Student: The target is the plasmid stabilization system protein ParE from Propionibacteriaceae: MSRPLHYSPEALAQLDELEIYLVERAGPRIADAYLDRLLAYCDRLAEDPIVGHHRDDLLPGLMTRVFEKSRVVCFLQTSSGVHVIAIYGSGQDWEHHLRDSAP
The starting nanobody, numbered sequentially along its chain, is: QVQLVESGGGLVQAGGSLTLSCVASGRTDSIKVMGWFRQAPGKEREFVAAIWWASGDTNYADSVKGRFTISRDDAKNTVYLQMNSLKPEETAVYYCAASSSRYINFLEESFDYWGQGTQVTVSS

Predicted complex (target, then binder):
């Protein structure tokens, strides 16, 4: 049985915004293929041994991985599964944003 | 609506191979993910493999990695499951499934459409 994979409301909103951006810039066919690859990548995080850069300095338990040099996937592993909490563009100052939005 | 029809099930000796096929019809343009589940007698239905339709990316249950291959033929709206090195414990009804969402978590509730199933029996 695969580990459950969850997306936070923030991550879902970021994925929706990304879809709109990609459709406008590259058209629906390329957007669909990119999003498929990104979501398949996230699902594999939940199945395979968890591998990523540990960033406890930003949020306790946080791990990050870079998808296709274009997106930083921020996630947590808990007893309930893998939680994707944010997906940022590689050109964003995402470390600063994440540090400021942490409780 | 989407209809899914499986074929290719049957009896095979342990160590043997089978290829399952699943043809989708209806509003197939809404399908984002297709996959396979299986249910052995007295057990819960379990995930086997999935393929994201636009990209062709795949995911597999750990128990079948390296032995099973999922693939698709976009022109025929068909997904295939090549099963090699079959084990007796893989005797089950195999179900084709499809989802209109790319956000799957390998649970049956993530899939909107189901075929009727095809029996695979692996003799020892």
């Amino acid at each position: 049985m695969s580990r459950p994979l969850h997306y936070s409301p923030e991550a879902l909103a970021q994925l929706d915004e990304l879809e709109i951006y990609l459709v406008e810039r590259a058209g629906p066919r390329i957007a669909d293929a990119y999003l498929d690859r990104l979501l398949a990548y996230c699902d594999r995080l939940a199945e395979d041994p968890i591998v990523g850069h540990h960033r406890d300095d930003l949020l306790p338990g946080l791990m990050t991985r870079v998808f296709e040099k274009s997106r930083v996937v921020c996630f947590l592993q808990t007893s309930s599964g893998v939680h994707v909490i944010a997906i940022y563009g590689s050109g964003q100052d995402w470390e600063h944003h994440l540090r400021d939005s942490a409780p | 609506q989407v209809q899914l029809v499986e074929s290719g099930g049957g009896l095979v000796q342990a160590g043997g191979s089978l290829t399952l096929s699943c043809v989708a019809s209806g509003r197939t343009d809404s399908i984002k993910v297709m996959g396979w589940f299986r249910q052995a007698p007295g057990k819960e239905r379990e995930f086997v493999a999935a393929i994201w339709w636009a990209s062709g990316d795949t995911n597999y249950a750990d128990s079948v990695k390296g032995r099973f291959t999922i693939s698709r033929d976009d022109a025929k709206n068909t997904v295939y499951l090549q099963m090699n090195s079959l084990k007796p414990e893989e005797t089950a009804v195999y179900y084709c499934a499809a989802s209109s969402s790319r956000y799957i978590n390998f649970l049956e509730e993530s899939f909107d459409y189901w075929g009727q199933g095809t029996q695979v029996t692996v003799s020892s």
All structures and binding effects here are computed rather than measured.

The first round is A54L+F106K. Nanobody Ala54, in CDR2, touches target Asp32 and hydrogen-bonds through its backbone to Asp36, while Phe106, in CDR3, rests on target Asp43. Which is predicted to bind more tightly, the variant or the template, our best design so far?

Tutor: The template, by far. The variant has no reliable pose, and either mutation could be responsible.

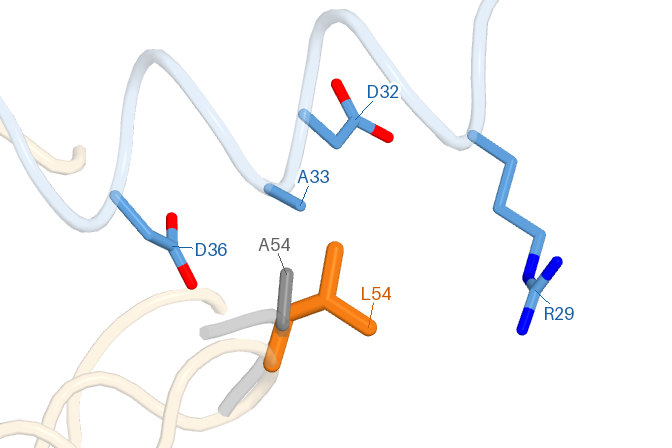
A54L beside target Asp32, Ala33 and Asp36, with the old side chain gray, the new one orange and target residues blue. Only one of the repeated predictions is pictured each time, with dashes for its possible hydrogen bonds; some don't hold up in repeat predictions, and the text doesn't count them.

Student: Is F106Y alone, at that contact with target Asp43, expected to enhance or reduce affinity?

Tutor: Expected to reduce it sharply, with no dependable pose. Tyrosine adds only a hydroxyl, so perhaps this spot lacks room for it or buries it without a partner.

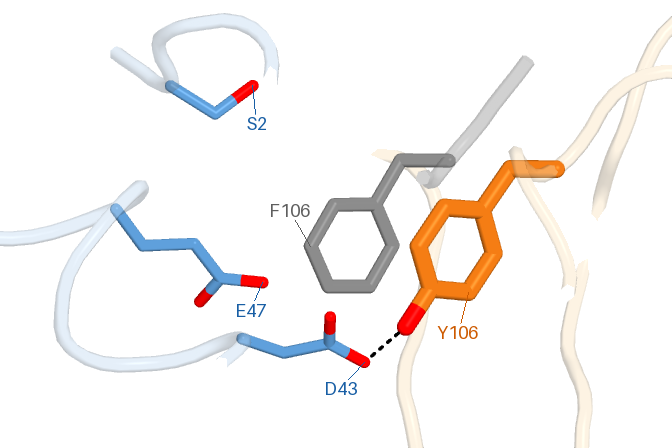
F106Y with target Ser2, Asp43 and Glu47.

Student: A54F+S110T changes Ala54, beside target Asp32, and CDR3's Ser110, which has no steady contact. True or false: it would outperform the template in predicted binding.

Tutor: True, and it becomes the template. Phe54 keeps the backbone hydrogen bond and lies against both Asp32 and Asp36, while Thr110 makes no lasting contact. The ring plausibly covers more of the target helix, though this pair cannot separate the effects.

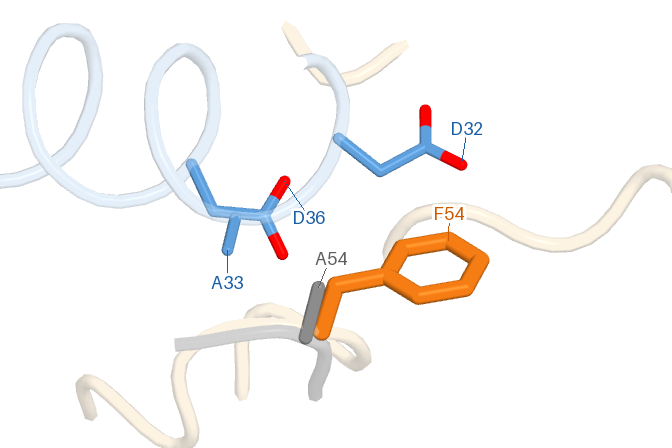
A54F with target Asp32, Ala33 and Asp36.

Student: Tyr103, in CDR3, sits against target Leu12, Leu15 and Leu39. Does Y103V bring about stronger predicted binding?

Tutor: Yes, and it is carried forward. Val103 keeps Leu12 and Leu39, trading Leu15 for Tyr7. A compact nonpolar side chain probably fits this greasy patch better than a long ring with a polar tip.

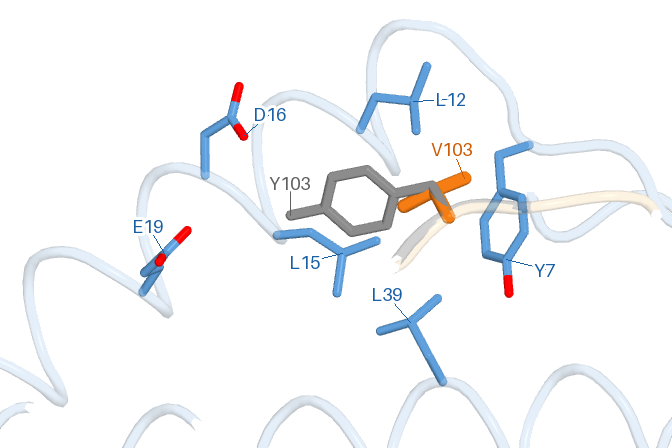
Y103V with target Tyr7, Leu12, Leu15 and Leu39.

Student: V103S+N105S replaces that valine on target Tyr7, Leu12 and Leu39, plus CDR3's Asn105, which grazes Leu5. What's the predicted outcome?

Tutor: A large reduction. Ser105 settles against Leu5, but Ser103 retains only Tyr7. Despite some new contacts elsewhere, salt bridges from nanobody Lys32 to target Asp32 and nanobody Arg102 to target Glu19 disappear. Serine likely suits the leucines poorly, although Ser105 may share the blame.

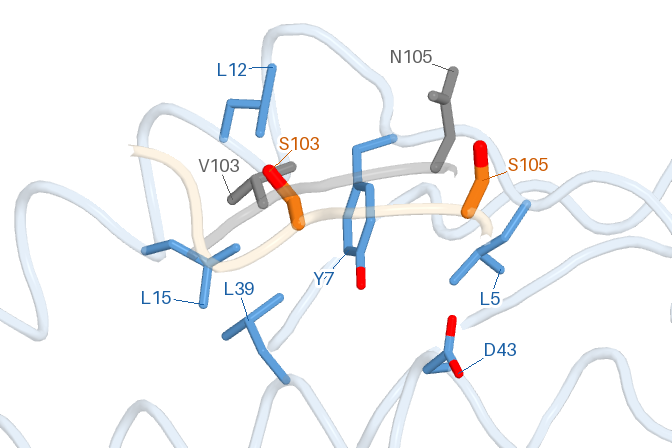
V103S+N105S with target Leu5, Tyr7, Leu12 and Leu39.

Student: F54S removes the ring lying on target Asp32 and Asp36. Which binds more tightly in the predictions, variant or template?

Tutor: The template. Ser54 keeps the backbone bond and touches Asp32 and Ala33, but no longer packs against Asp36. Nanobody Trp52 also loses target Leu39, though nanobody Lys65 gains a salt bridge to target Glu47. This lone mutation suggests that the ring itself helps.

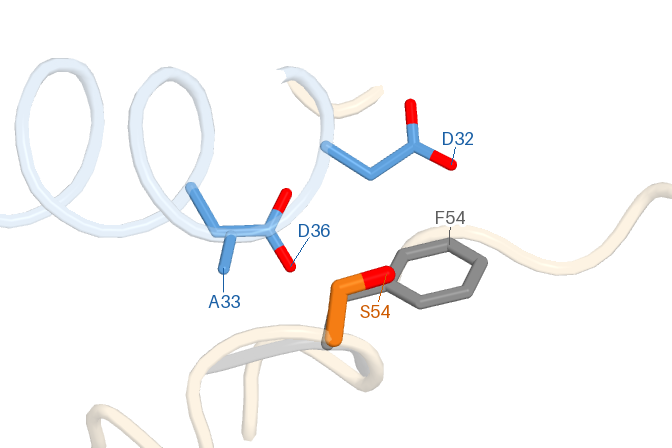
F54S with target Asp32, Ala33 and Asp36.

Student: Arg102, in CDR3, forms salt bridges with target Glu19, Asp32 and Asp36 and leans on Leu35 and Leu39. Is R102V expected to enhance or reduce affinity?

Tutor: Expected to reduce it greatly, and no trustworthy pose emerges. Valine presumably lacks both the charge and the reach for that acidic cluster.

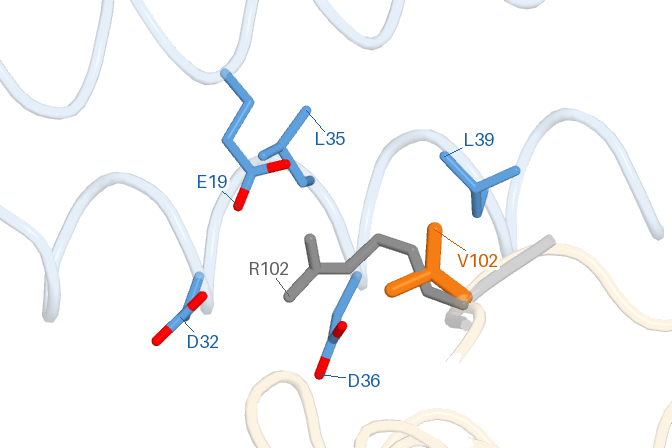
R102V laid onto the template's pose, with target Glu19, Asp32 and Asp36.

Student: Ser55, in CDR2, nestles against target Asp36 and hydrogen-bonds to it through the backbone. True or false: S55H would outperform the template in predicted binding.

Tutor: False, it would fall far short, with no convincing pose. Histidine may be too bulky where the loop runs so close to the helix.

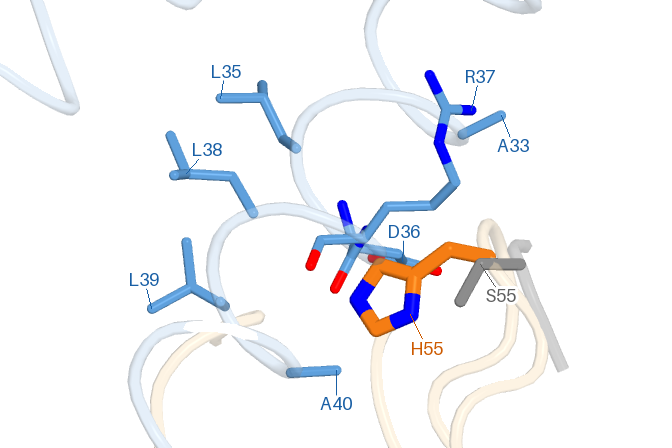
S55H laid onto the template's pose, with target Ala33, Asp36 and Arg37.

Student: R102K puts another positive residue where arginine meets target Glu19, Asp32 and Asp36. Does it bring about stronger predicted binding?

Tutor: No, it weakens greatly, and the pose is uncertain. Charge alone seems insufficient: arginine's broad guanidinium group can engage several carboxylates in a way lysine's amine probably cannot.

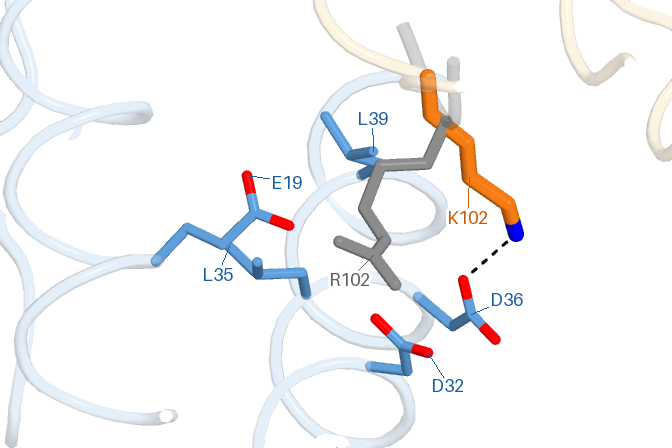
R102K with target Glu19, Asp32 and Asp36.

Student: F54A+N59Y changes the ring on target Asp32 and Asp36, and CDR2's Asn59, which hydrogen-bonds to target Asp43. What's the predicted outcome?

Tutor: A large reduction. Ala54 keeps Asp32 and the backbone bond but stops packing on Asp36. Tyr59 hydrogen-bonds to target Ser2 and Glu47 and presses against Arg44 and Glu47. Nanobody Lys65 pairs with Glu47, while nanobody Asp57 loses its salt bridge to Arg44. Losing that bridge and the ring may outweigh the new contacts.

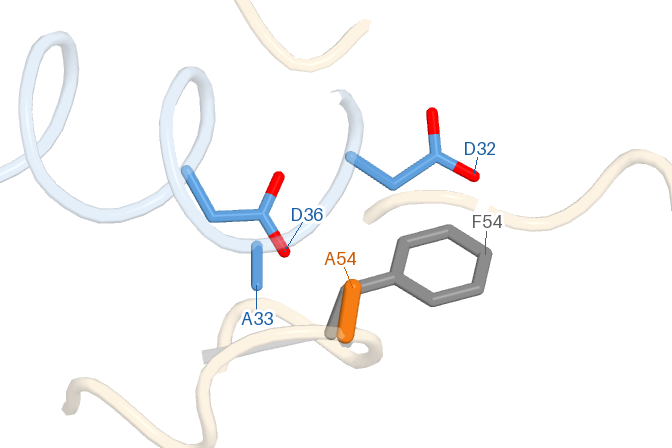
F54A with target Asp32, Ala33 and Asp36.

Student: W52I+F54G replaces CDR2's Trp52, spanning target Asp36, Leu39, Ala40 and Asp43, and Phe54, on Asp32 and Asp36. Which is predicted to bind more tightly, variant or template?

Tutor: The template, by a wide margin. The variant cannot be placed reliably. Removing both rings probably strips away much of the surface covering the helix, but their shares are unknown.

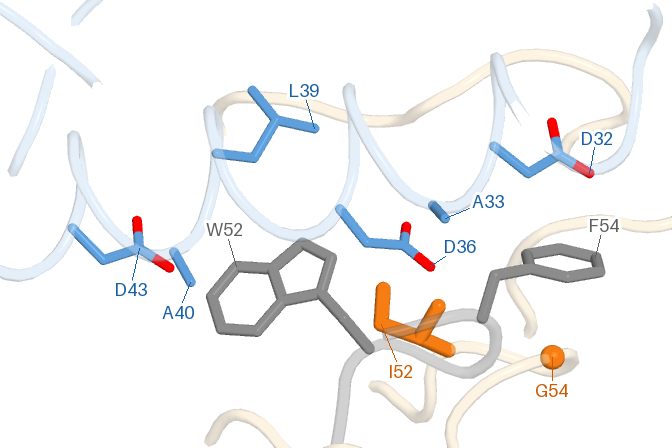
W52I+F54G with target Asp32, Asp36, Leu39, Ala40 and Asp43.

Student: S55R+F106L changes the serine against target Asp36 and the ring against Asp43. Is it expected to enhance or reduce affinity?

Tutor: Expected to reduce it severely, without a credible pose. Arginine might crowd the helix despite the nearby acid, or leucine might poorly replace the flat ring.

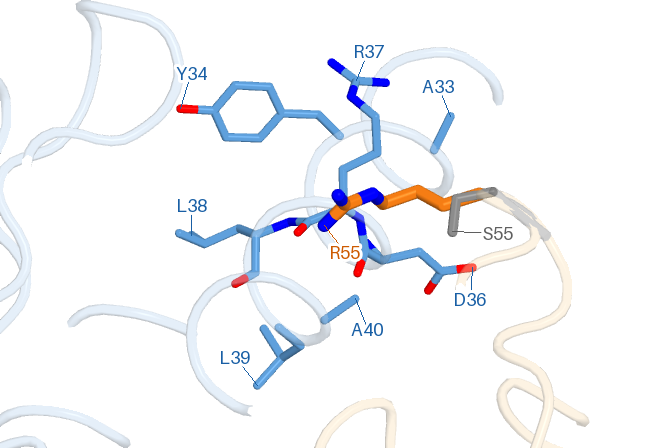
S55R laid onto the template's pose, with target Ala33, Asp36 and Arg37.

Student: F54T+D57I changes Phe54, on target Asp32 and Asp36, and CDR2's Asp57, which touches target Ala40 and pairs with Arg44. True or false: it would outperform the template in predicted binding.

Tutor: False, it would do far worse, and no pose is dependable. Isoleucine cannot form the salt bridge and threonine covers less than the ring, so both may contribute.

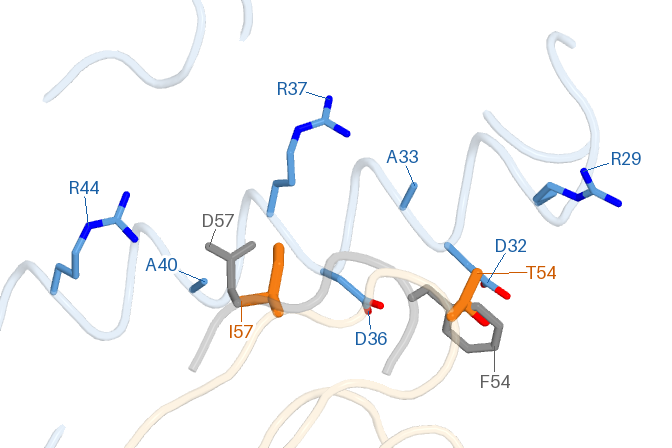
F54T+D57I with target Asp32, Asp36, Ala40 and Arg44.

Student: F54S+V103Y alters the ring on target Asp32 and Asp36 and the valine on Tyr7, Leu12 and Leu39. Does it bring about stronger predicted binding?

Tutor: No, it is much weaker. Ser54 keeps Asp32 and the backbone bond, and Tyr103 returns to Leu15 at the expense of Tyr7. Nanobody Lys65 reaches target Glu47, but Asn59 loses its bond to target Asp43. Each residue already did worse in a separate comparison, so the costs probably combine.

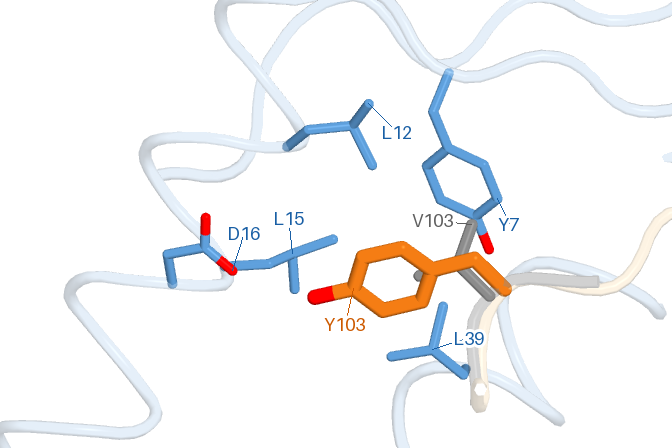
V103Y with target Tyr7, Leu12, Leu15 and Leu39.

Student: S55G+D57Y replaces the serine on target Asp36 and the aspartate on Ala40 and Arg44. What's the predicted outcome?

Tutor: A large reduction, with no settled pose. Glycine may loosen the loop, and tyrosine gives up the charge facing Arg44; either could explain it.

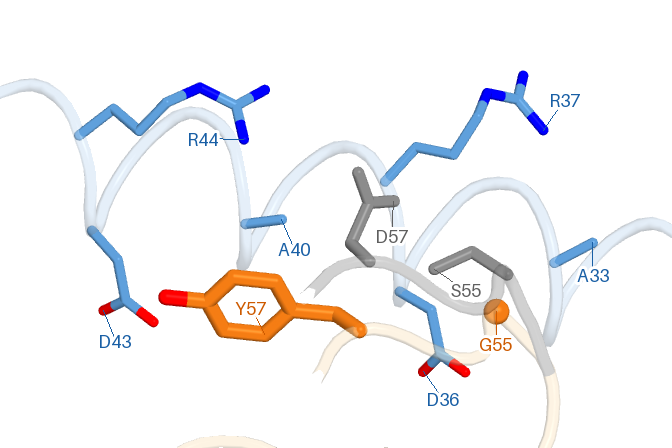
S55G+D57Y with target Asp36, Ala40 and Arg44.

Student: F54H+R102Y changes the ring on target Asp32 and Asp36 and the arginine bridging those acids and Glu19. Which is predicted to bind more tightly, variant or template?

Tutor: The template, by far, and the variant's placement is uncertain. Losing arginine could suffice, given the earlier mutations there, so this says little about histidine.

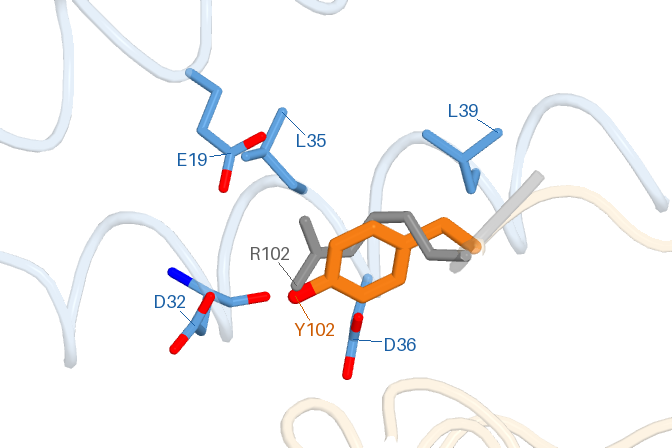
R102Y laid onto the template's pose, with target Glu19, Asp32 and Asp36.

Student: N59V+S99A changes Asn59, hydrogen-bonded to target Asp43, and CDR3's Ser99, which has no steady contact. Is it expected to enhance or reduce affinity?

Tutor: Expected to enhance it, so both mutations are kept. Val59 only brushes Asp43 and Ala99 makes no lasting contact. The contacts don't explain the gain, and neither mutation can take sole credit.

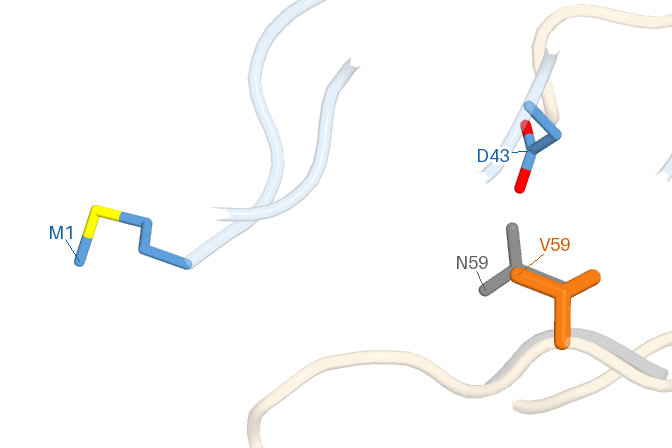
N59V with target Met1 and Asp43.

Student: Which design is best overall, and what does this target want?

Tutor: The best carries A54F+N59V+S99A+Y103V+S110T and is predicted to bind far better than the start, in a confidently modelled pose: QVQLVESGGGLVQAGGSLTLSCVASGRTDSIKVMGWFRQAPGKEREFVAAIWWFSGDTVYADSVKGRFTISRDDAKNTVYLQMNSLKPEETAVYYCAAASSRVINFLEETFDYWGQGTQVTVSS

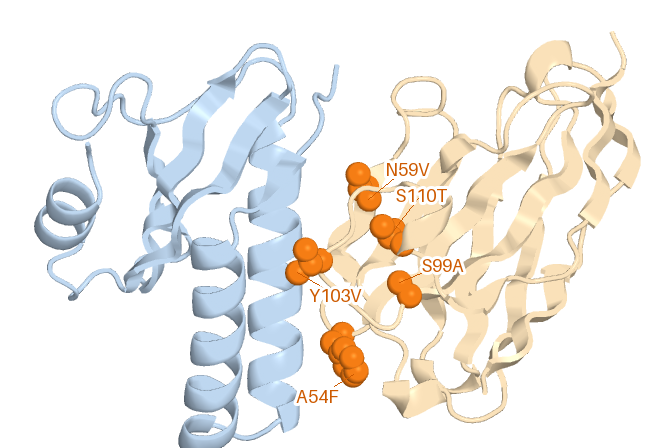
The final complex, with the target pale blue, the nanobody pale orange and side chains that differ from the start as orange spheres.

Tutor: The predictions favor arginine at nanobody position 102, reaching target Glu19, Asp32 and Asp36, and compact, nonpolar valine at 103, against Tyr7, Leu12 and Leu39. Along the target helix from Asp32 to Arg44, they favor phenylalanine at 54 and 106 and a small serine at 55. Trp52 across that helix and Asp57 facing target Arg44 look worth keeping, though both were changed only alongside other residues. Nanobody Lys32 and Lys65 add modelled salt bridges to target Asp32 and Glu47.

They disfavor replacing Arg102, even with lysine, as well as bulk at 55, small side chains at 54 and tyrosine at 103 or 106. Extra hydrogen bonds are no guarantee: the design with Tyr59 gains them yet fares much worse, while the best design does without the one Asn59 made.